Lessons from a minibinder against a reverse transcriptase domain

A surface that mixes oily side chains, exposed backbone and charged residues poses a problem of desolvation. A binder must cover the nonpolar parts closely while replacing the hydrogen bonds that polar groups lose when water leaves. Here that surface belonged to a reverse transcriptase domain-containing protein from Parnassius mnemosyne, and the binder had 63 residues. All structures and binding effects were predicted from computer models of the interface, and none was measured.

Target sequence: MKLTPKHDVEHFIETNGPPLHCRACPIAPHRYEQVRKEFGNMIEQGICRPSKTLWSSPLHVVPKKNGELRVCEDYRRLNSITTPDRYPIPRVKYFTHKLSDKTTFSTIDLKRAYEQIKVRDEDIEKTAIITPMGLFEFLRMTPGLKNAGQTFQRFIHEVLD

Starting binder: EYILELYLGDKLVKKIKVKESDVTVYQKGDVIIIALPDGEIIILVKKDNKKVAKKLVEILKKR

Here is the predicted structure of the unmutated complex.
């Protein structure tokens, strides 16, 4: 088994119907700067960019247990019109046997792992998130997108070729 | 509801109580990747494949 540091896997968002419009969810004014900083960081890292697309999904801001805020893309409506990907993913019950020959090596944030995968150029606009501070579309795959797991499985298969 | 028990040799290293819908498993050969509901990814490899796991971690953290 060998590793391939570069890969061609992209996330596809195949939809049925015209662009979906959602209104921005209100954000409490005292949270504006943290949300602005989060999107500014993502723009600087090339994860998202400002958008003029007709597509929009809302953003929710939720508190973490430690008092920090988490921005949460709400793709439930987009996902409802996205074509399911049938690429096989192993089921958890097939791993009820003892894994005694294996080791754990790392904990990695799933969002950061998914961000290694580009969204297909023509589908980037469909990822757009509307906020009171603007409309932003994602260049990189996020965990809330339908089929993200299937795309990640393809990515794992390619990089571990 | 399932209980995932992860062993290193005979020693229990991690015990995770999960619903099947909350956990996603990815696999290629002897490499197993478990995505947990809290957003943690656990990479499981055989002892003699530690270099593969280290390189995979580097790829997944590249950005």

The binder's strands began against the target helices bearing V92, F95, F152 and I156. Its fifth strand made backbone hydrogen bonds with target I108 and L110, and its helix reached from target L3 to Q116. Each round was compared with the baseline, the best design up to that point. Residues belong to the binder unless labelled as the target's.

Round 1. The first replacements were G29→D/L56→A. G29, in a loop, grazed target M1, while L56, in the helix, rested on target L160. With these in place, the binder appeared to underperform the baseline in the prediction. The variant could not be placed reliably, so its contacts were unknown. Alanine may have been too short to cover target L160, or the loop may have needed glycine's flexibility.

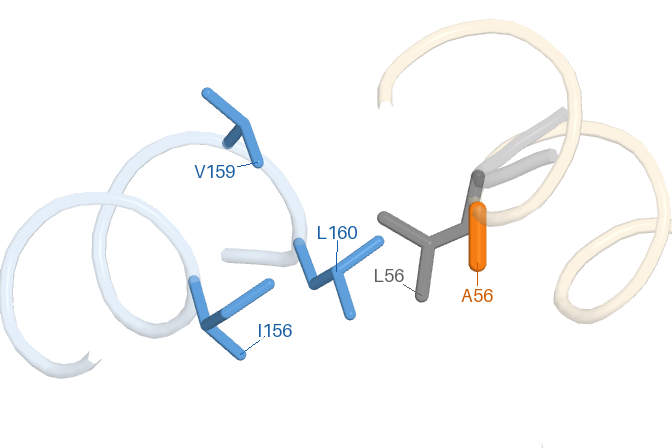
L56→A near target I156, V159 and L160; in the close-ups the old side chain is gray, the new one orange and the target's residues blue. These views use one predicted model apiece and draw its polar contacts as dashes; the text follows the consensus of the predictions, so the two can differ.

Round 2. I32→E/L56→F revisited the leucine on target L160 and changed I32, which lay against target F95 and K102 from the fourth strand. The binder likely ranked below the baseline in predicted binding, again with an uncertain pose. Glutamate could in principle pair with lysine, but would cover an aromatic ring poorly. Both a smaller and a larger residue had now lost at position 56, suggesting that leucine fitted well, although neither was tested alone.

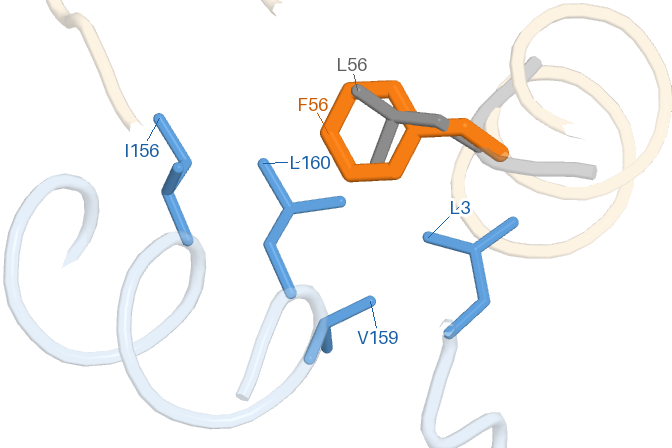
L56→F near target L3, I156, V159 and L160.

Round 3. A35→Y/K47→Y changed a fourth-strand alanine that brushed target L110 and a loop lysine at the fringe of target D101. Seemingly, the variant's predicted affinity was lower than the baseline's. No dependable complex emerged. A ring may have been too bulky at position 35, and removing the lysine may have cost a weak attraction to the target's aspartate.

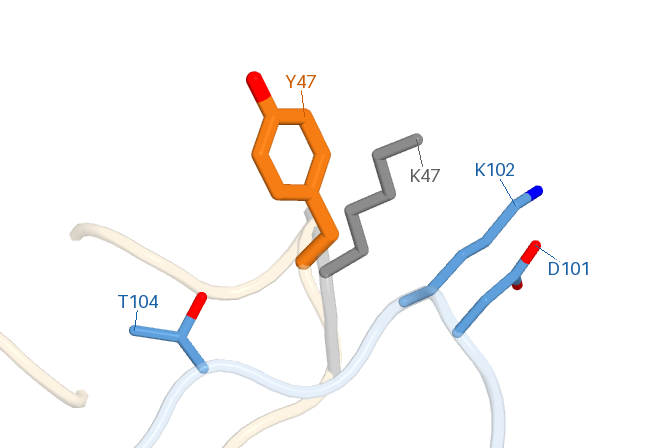
K47→Y near target D101, K102 and T104.

Round 4. Y7→K/L44→A altered two neighbours of target K102: Y7 skimmed it from the first strand, and L44 leaned on it from the fifth. With this pair, the modelled binder appeared to outbind the baseline, and both replacements were carried forward. A44 kept its contact, and K7 lightly touched target S100, K102, T103 and T104. Elsewhere, Y2 gained packing on target T96 and A35 on target L110. Shedding bulk may have let the strands settle closer, though neither replacement could be credited separately.

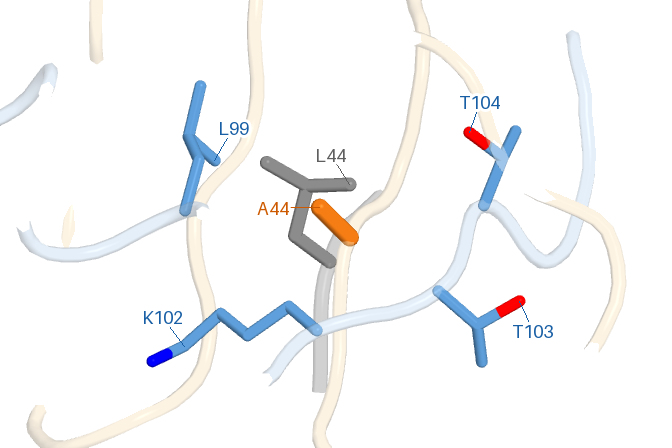
L44→A near target L99, K102, T103 and T104.

Round 5. Next came L6→R/D30→N/I43→F/K50→Q. L6 and D30 had marginal contacts with target T104 and K102, respectively. I43 made backbone hydrogen bonds with target F105 and S106, and K50 lay on target F105. The binder likely ranked below the baseline in the calculation, and its position was unresolved. Phenylalanine might have crowded the paired backbones, but so many simultaneous changes obscured the cause.

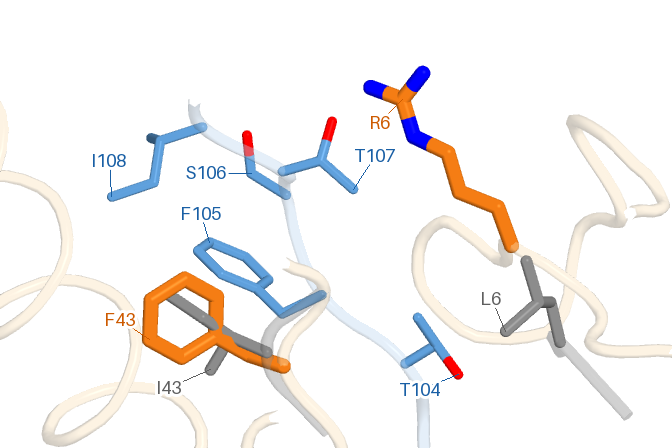
I43→F and L6→R near the target stretch from T104 to I108.

Round 6. E20→R/I42→K replaced a loop glutamate, which formed a salt bridge with target R91 and touched target V92, and a fifth-strand isoleucine resting on target T104. The variant's computed affinity was seemingly far lower than the baseline's. No trustworthy pose was found. Arginine would turn the salt bridge into a repulsion, and lysine may have brought an unpaired charge into a packed region.

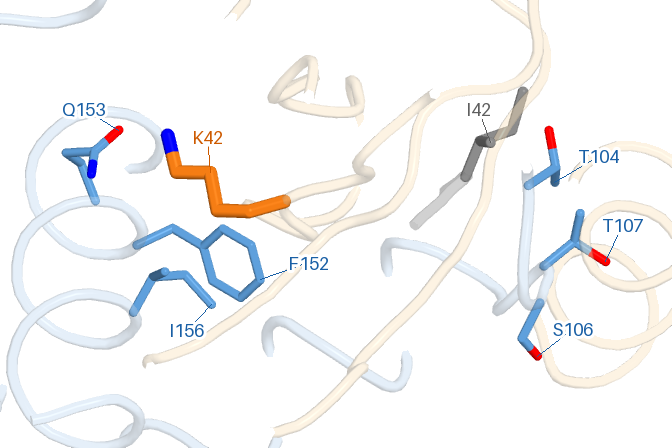
I42→K, with the variant laid onto the earlier design's pose, near target T104, S106, T107, F152, Q153 and I156.

Round 7. I41→P/R63→E involved the fifth strand and the tail. I41 paired its backbone with target I108 and packed against target I108 and L110. R63 hydrogen-bonded to the backbone of target Q45 and lay on target Q116. With these replacements, the binder appeared to underperform the baseline by a wide predicted margin, and its placement was doubtful. Proline has no amide hydrogen and distorts strands, so it probably disrupted the pairing. Glutamate also could not take over arginine's role as a hydrogen-bond donor.

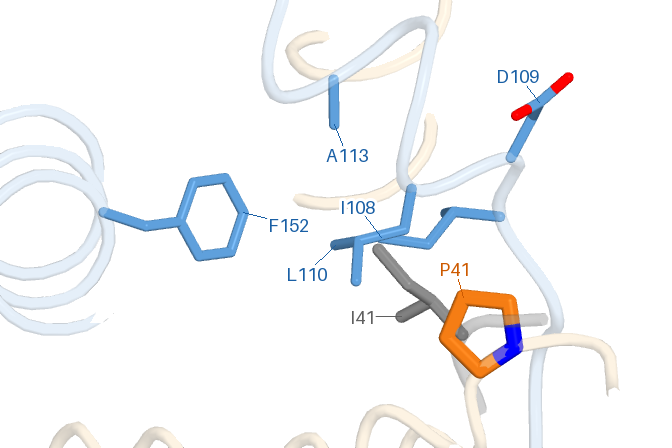
I41→P near target I108, D109, L110, A113 and F152.

Round 8. K50→R/L60→I made two conservative changes in the helix. K50 lay on target F105, while L60 nestled among target I108, A113, F152 and F155, its backbone hydrogen-bonded to target Q116. The modelled binder likely ranked below the baseline, without a settled pose. Isoleucine branches closer to the backbone than leucine and may have filled this pocket less well. Since position 50 had also changed in round 5, its lysine might have mattered too.

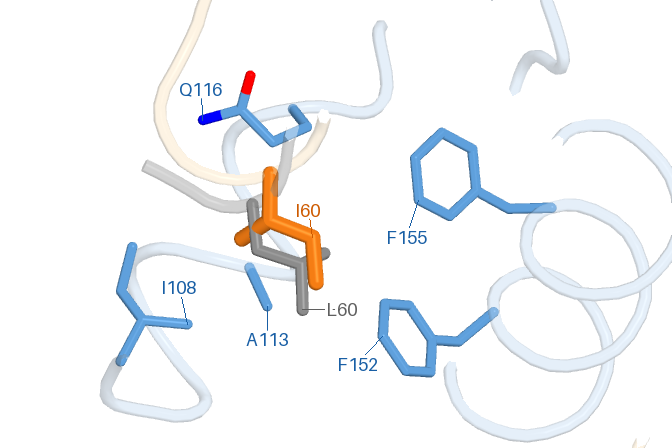
L60→I near target I108, A113, Q116, F152 and F155.

Round 9. V25→R/V45→N replaced two strand valines. V25 covered target V92 and F95, and V45 paired its backbone with target T103. Seemingly, predicted affinity fell below the baseline's. The model left the new contacts undetermined. Arginine was plausibly a poor partner for the oily patch, and asparagine favors strands less than valine does.

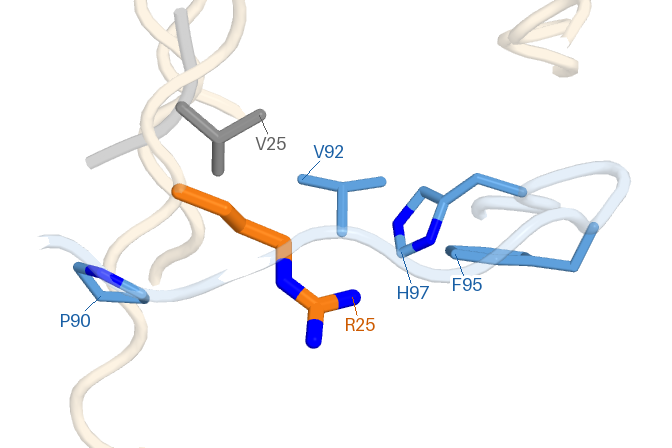
V25→R near target P90, V92, F95 and H97.

Round 10. V52→Y/V57→Y changed the helix, where V52 just reached target L160 and V57 sat against target I108. With both tyrosines in place, the binder appeared to fall far short of the baseline in computed binding. It found no clear position on the target. The large rings may have wedged the helix away from the surface, though either could have been responsible.

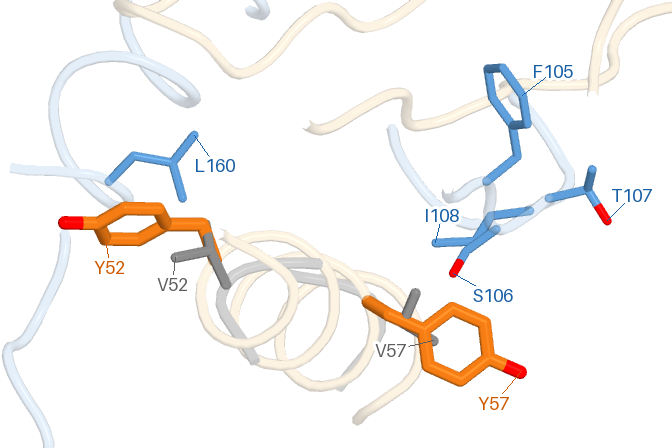
V57→Y and V52→Y near target F105, S106, T107, I108 and L160.

Round 11. In E40→A/A53→F, the original glutamate lay along target T107 from the fifth strand, and the helical alanine met target F105. The binder likely ranked below the baseline in the prediction, with no reliable geometry to inspect. A place where a methyl group already reached the target probably had little room for a ring. Shortening E40 may also have cost contact.

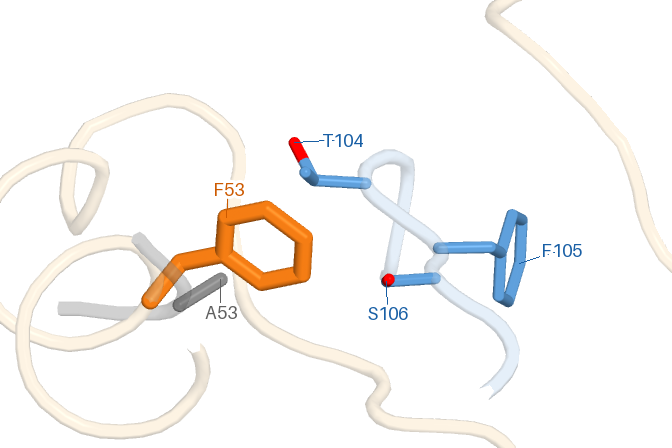
A53→F near target T104, F105 and S106.

Round 12. This round combined K7→W/V31→P/K47→E/V52→A. V31 packed against target L160 from the fourth strand. The others made only glancing contacts: K7 with target S100 and K102 through T104, K47 with target T103, and V52 with target L160. The variant's modelled affinity was seemingly lower than the baseline's, and its pose was ambiguous. Proline in a strand was one suspect, and the return of an aromatic ring to position 7 was another.

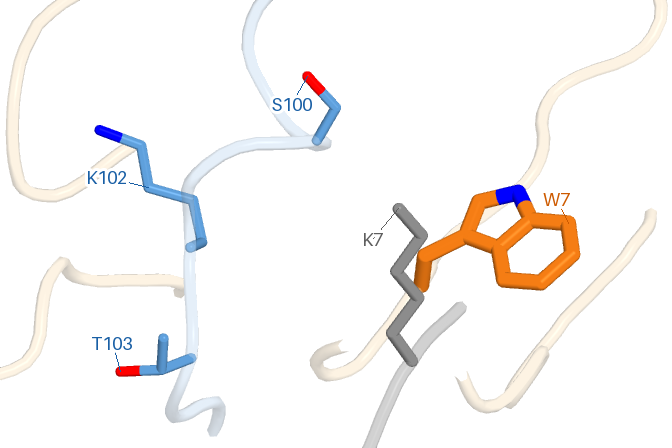
K7→W near target S100, K102 and T103.

Round 13. L6→A/R63→G trimmed the leucine bordering target T104 and the arginine that engaged target Q45 and Q116. So modified, the binder appeared to underperform the baseline in the model, which gave no firm placement. Glycine necessarily forfeited the arginine's side-chain contacts. L6, also replaced in round 5, may have supported the binder's own fold, as its slight target contact explained little.

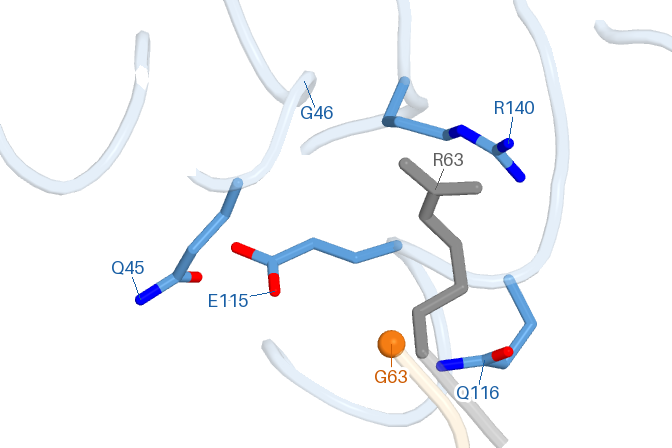
R63→G near target Q45, G46, E115, Q116 and R140.

Round 14. Y26→F/I41→L changed the third and fifth strands. Y26 hydrogen-bonded to target Y114 and packed on target G149, F152 and Q153, while I41 still engaged target I108 and L110. The binder likely ranked above the baseline in predicted binding, and the pair was retained. F26 lost the hydrogen bond but kept its packing and added target I89. L41 preserved its backbone pairing and packing and also reached target F152, although A35 lost its packing on target L110. Fuller nonpolar coverage plausibly outweighed the losses. Unlike proline, leucine left the backbone free to donate a hydrogen bond.

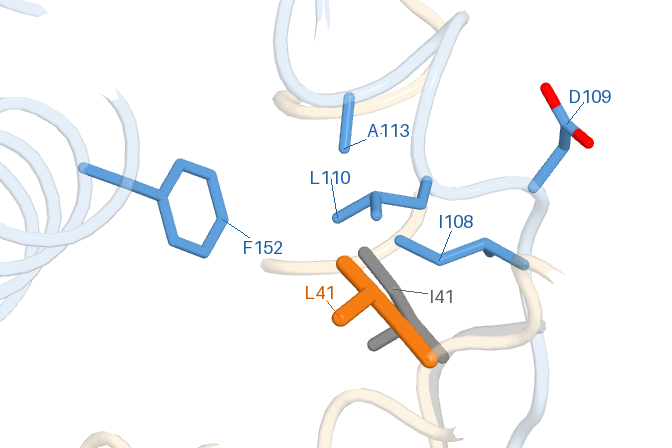
I41→L near target I108, D109, L110, A113 and F152.

Round 15. L8→D/V52→I replaced a first-strand leucine grazing target T103 and the valine loosely adjoining target M1, L3 and L160. Seemingly, the variant's predicted affinity was higher than the baseline's, and it became the new baseline. D8 remained peripheral, whereas I52 packed against target M1 and L3. L6 gained packing on target T104, and K7 gained hydrogen bonds with target S100 and T103. L6 and I42 lost packing on target F105, and I43 lost its backbone bond to target S106. Isoleucine may have filled a gap that alanine would widen and tyrosine overfill, but the wider rearrangement could also have contributed.

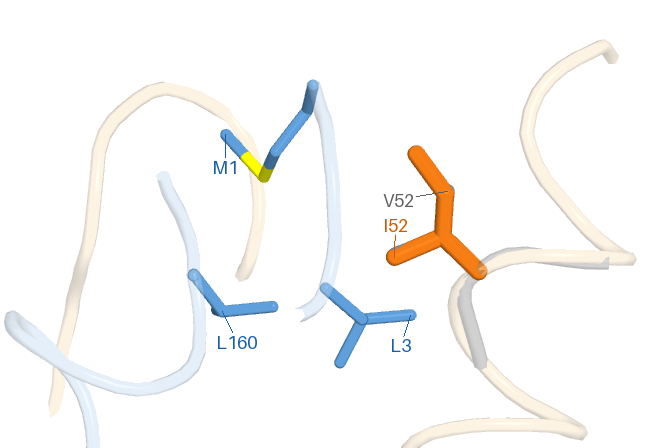
V52→I near target M1, L3 and L160.

Round 16. In K14→R/I33→L/I34→M/K61→S, the second-strand K14 had no lasting target contact, while I33 and I34 rested on target I156 and L99, respectively. K61 lay on target I108, its backbone hydrogen-bonded to target R112. With these in place, the binder appeared to outbind the baseline in the prediction, and all were kept. L33 added target F152, M34 stayed on target L99, and R14 brushed target T107. S61 kept only the backbone bond, and K62 gained one to target Q116. I42 lost packing on target S106, while R63 left target Q116 and the Q45 backbone and approached the like-charged target R112. Better coverage of target F152 may have helped, but no replacement was isolated.

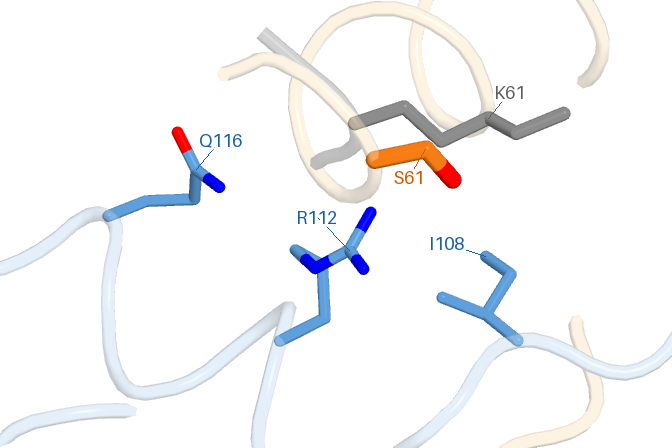
K61→S near target I108, R112 and Q116.

The design from round 16 was the best overall. It carried the replacements of rounds 4, 14, 15 and 16, ranked far above the start in predicted binding, and had a confidently modelled interface.

Final binder: EYILELKDGDKLVRKIKVKESDVTVFQKGDVILMALPDGELIIAVKKDNKKIAKKLVEILSKR

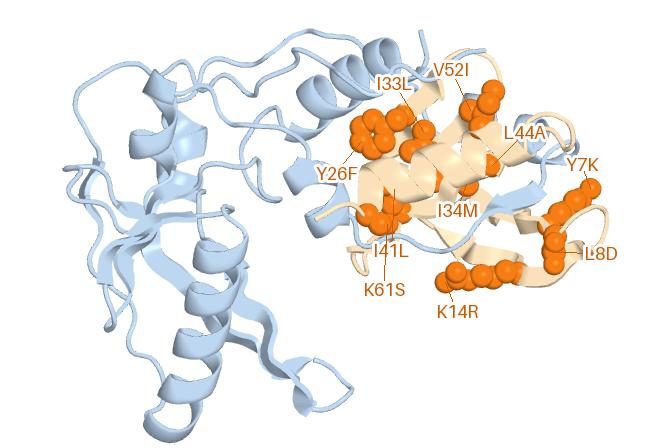
The whole final complex, with the target pale blue, the binder pale orange and the side chains that differ from the start as orange spheres.

For this target, the predictions favored close nonpolar packing around target F152, supplied by phenylalanine at binder position 26 and leucines at 33, 41 and 60. Medium-sized hydrophobic side chains covered the surrounding patches: V25 and I32 on target F95, M34 on target L99, V31 on target L160, I52 on target M1 and L3, and V57 on target I108. They also favored an intact fifth strand, with G39, L41 and V45 pairing with the backbone of target L110, I108 and T103, and a small alanine sufficing at 44. At the edges, E20 formed a salt bridge with target R91, and R63 ended in one with target E115.

The predictions disfavored variants with proline in the contacting strands, charges at packed positions 25, 32 and 42, reversed charges at 20 and 63, or aromatic rings at 35, 43, 52, 53, 56 and 57. Because replacements always came in groups, these were tendencies rather than proven single-residue effects. The favored designs preserved most backbone pairing and adjusted nonpolar side chains in small steps.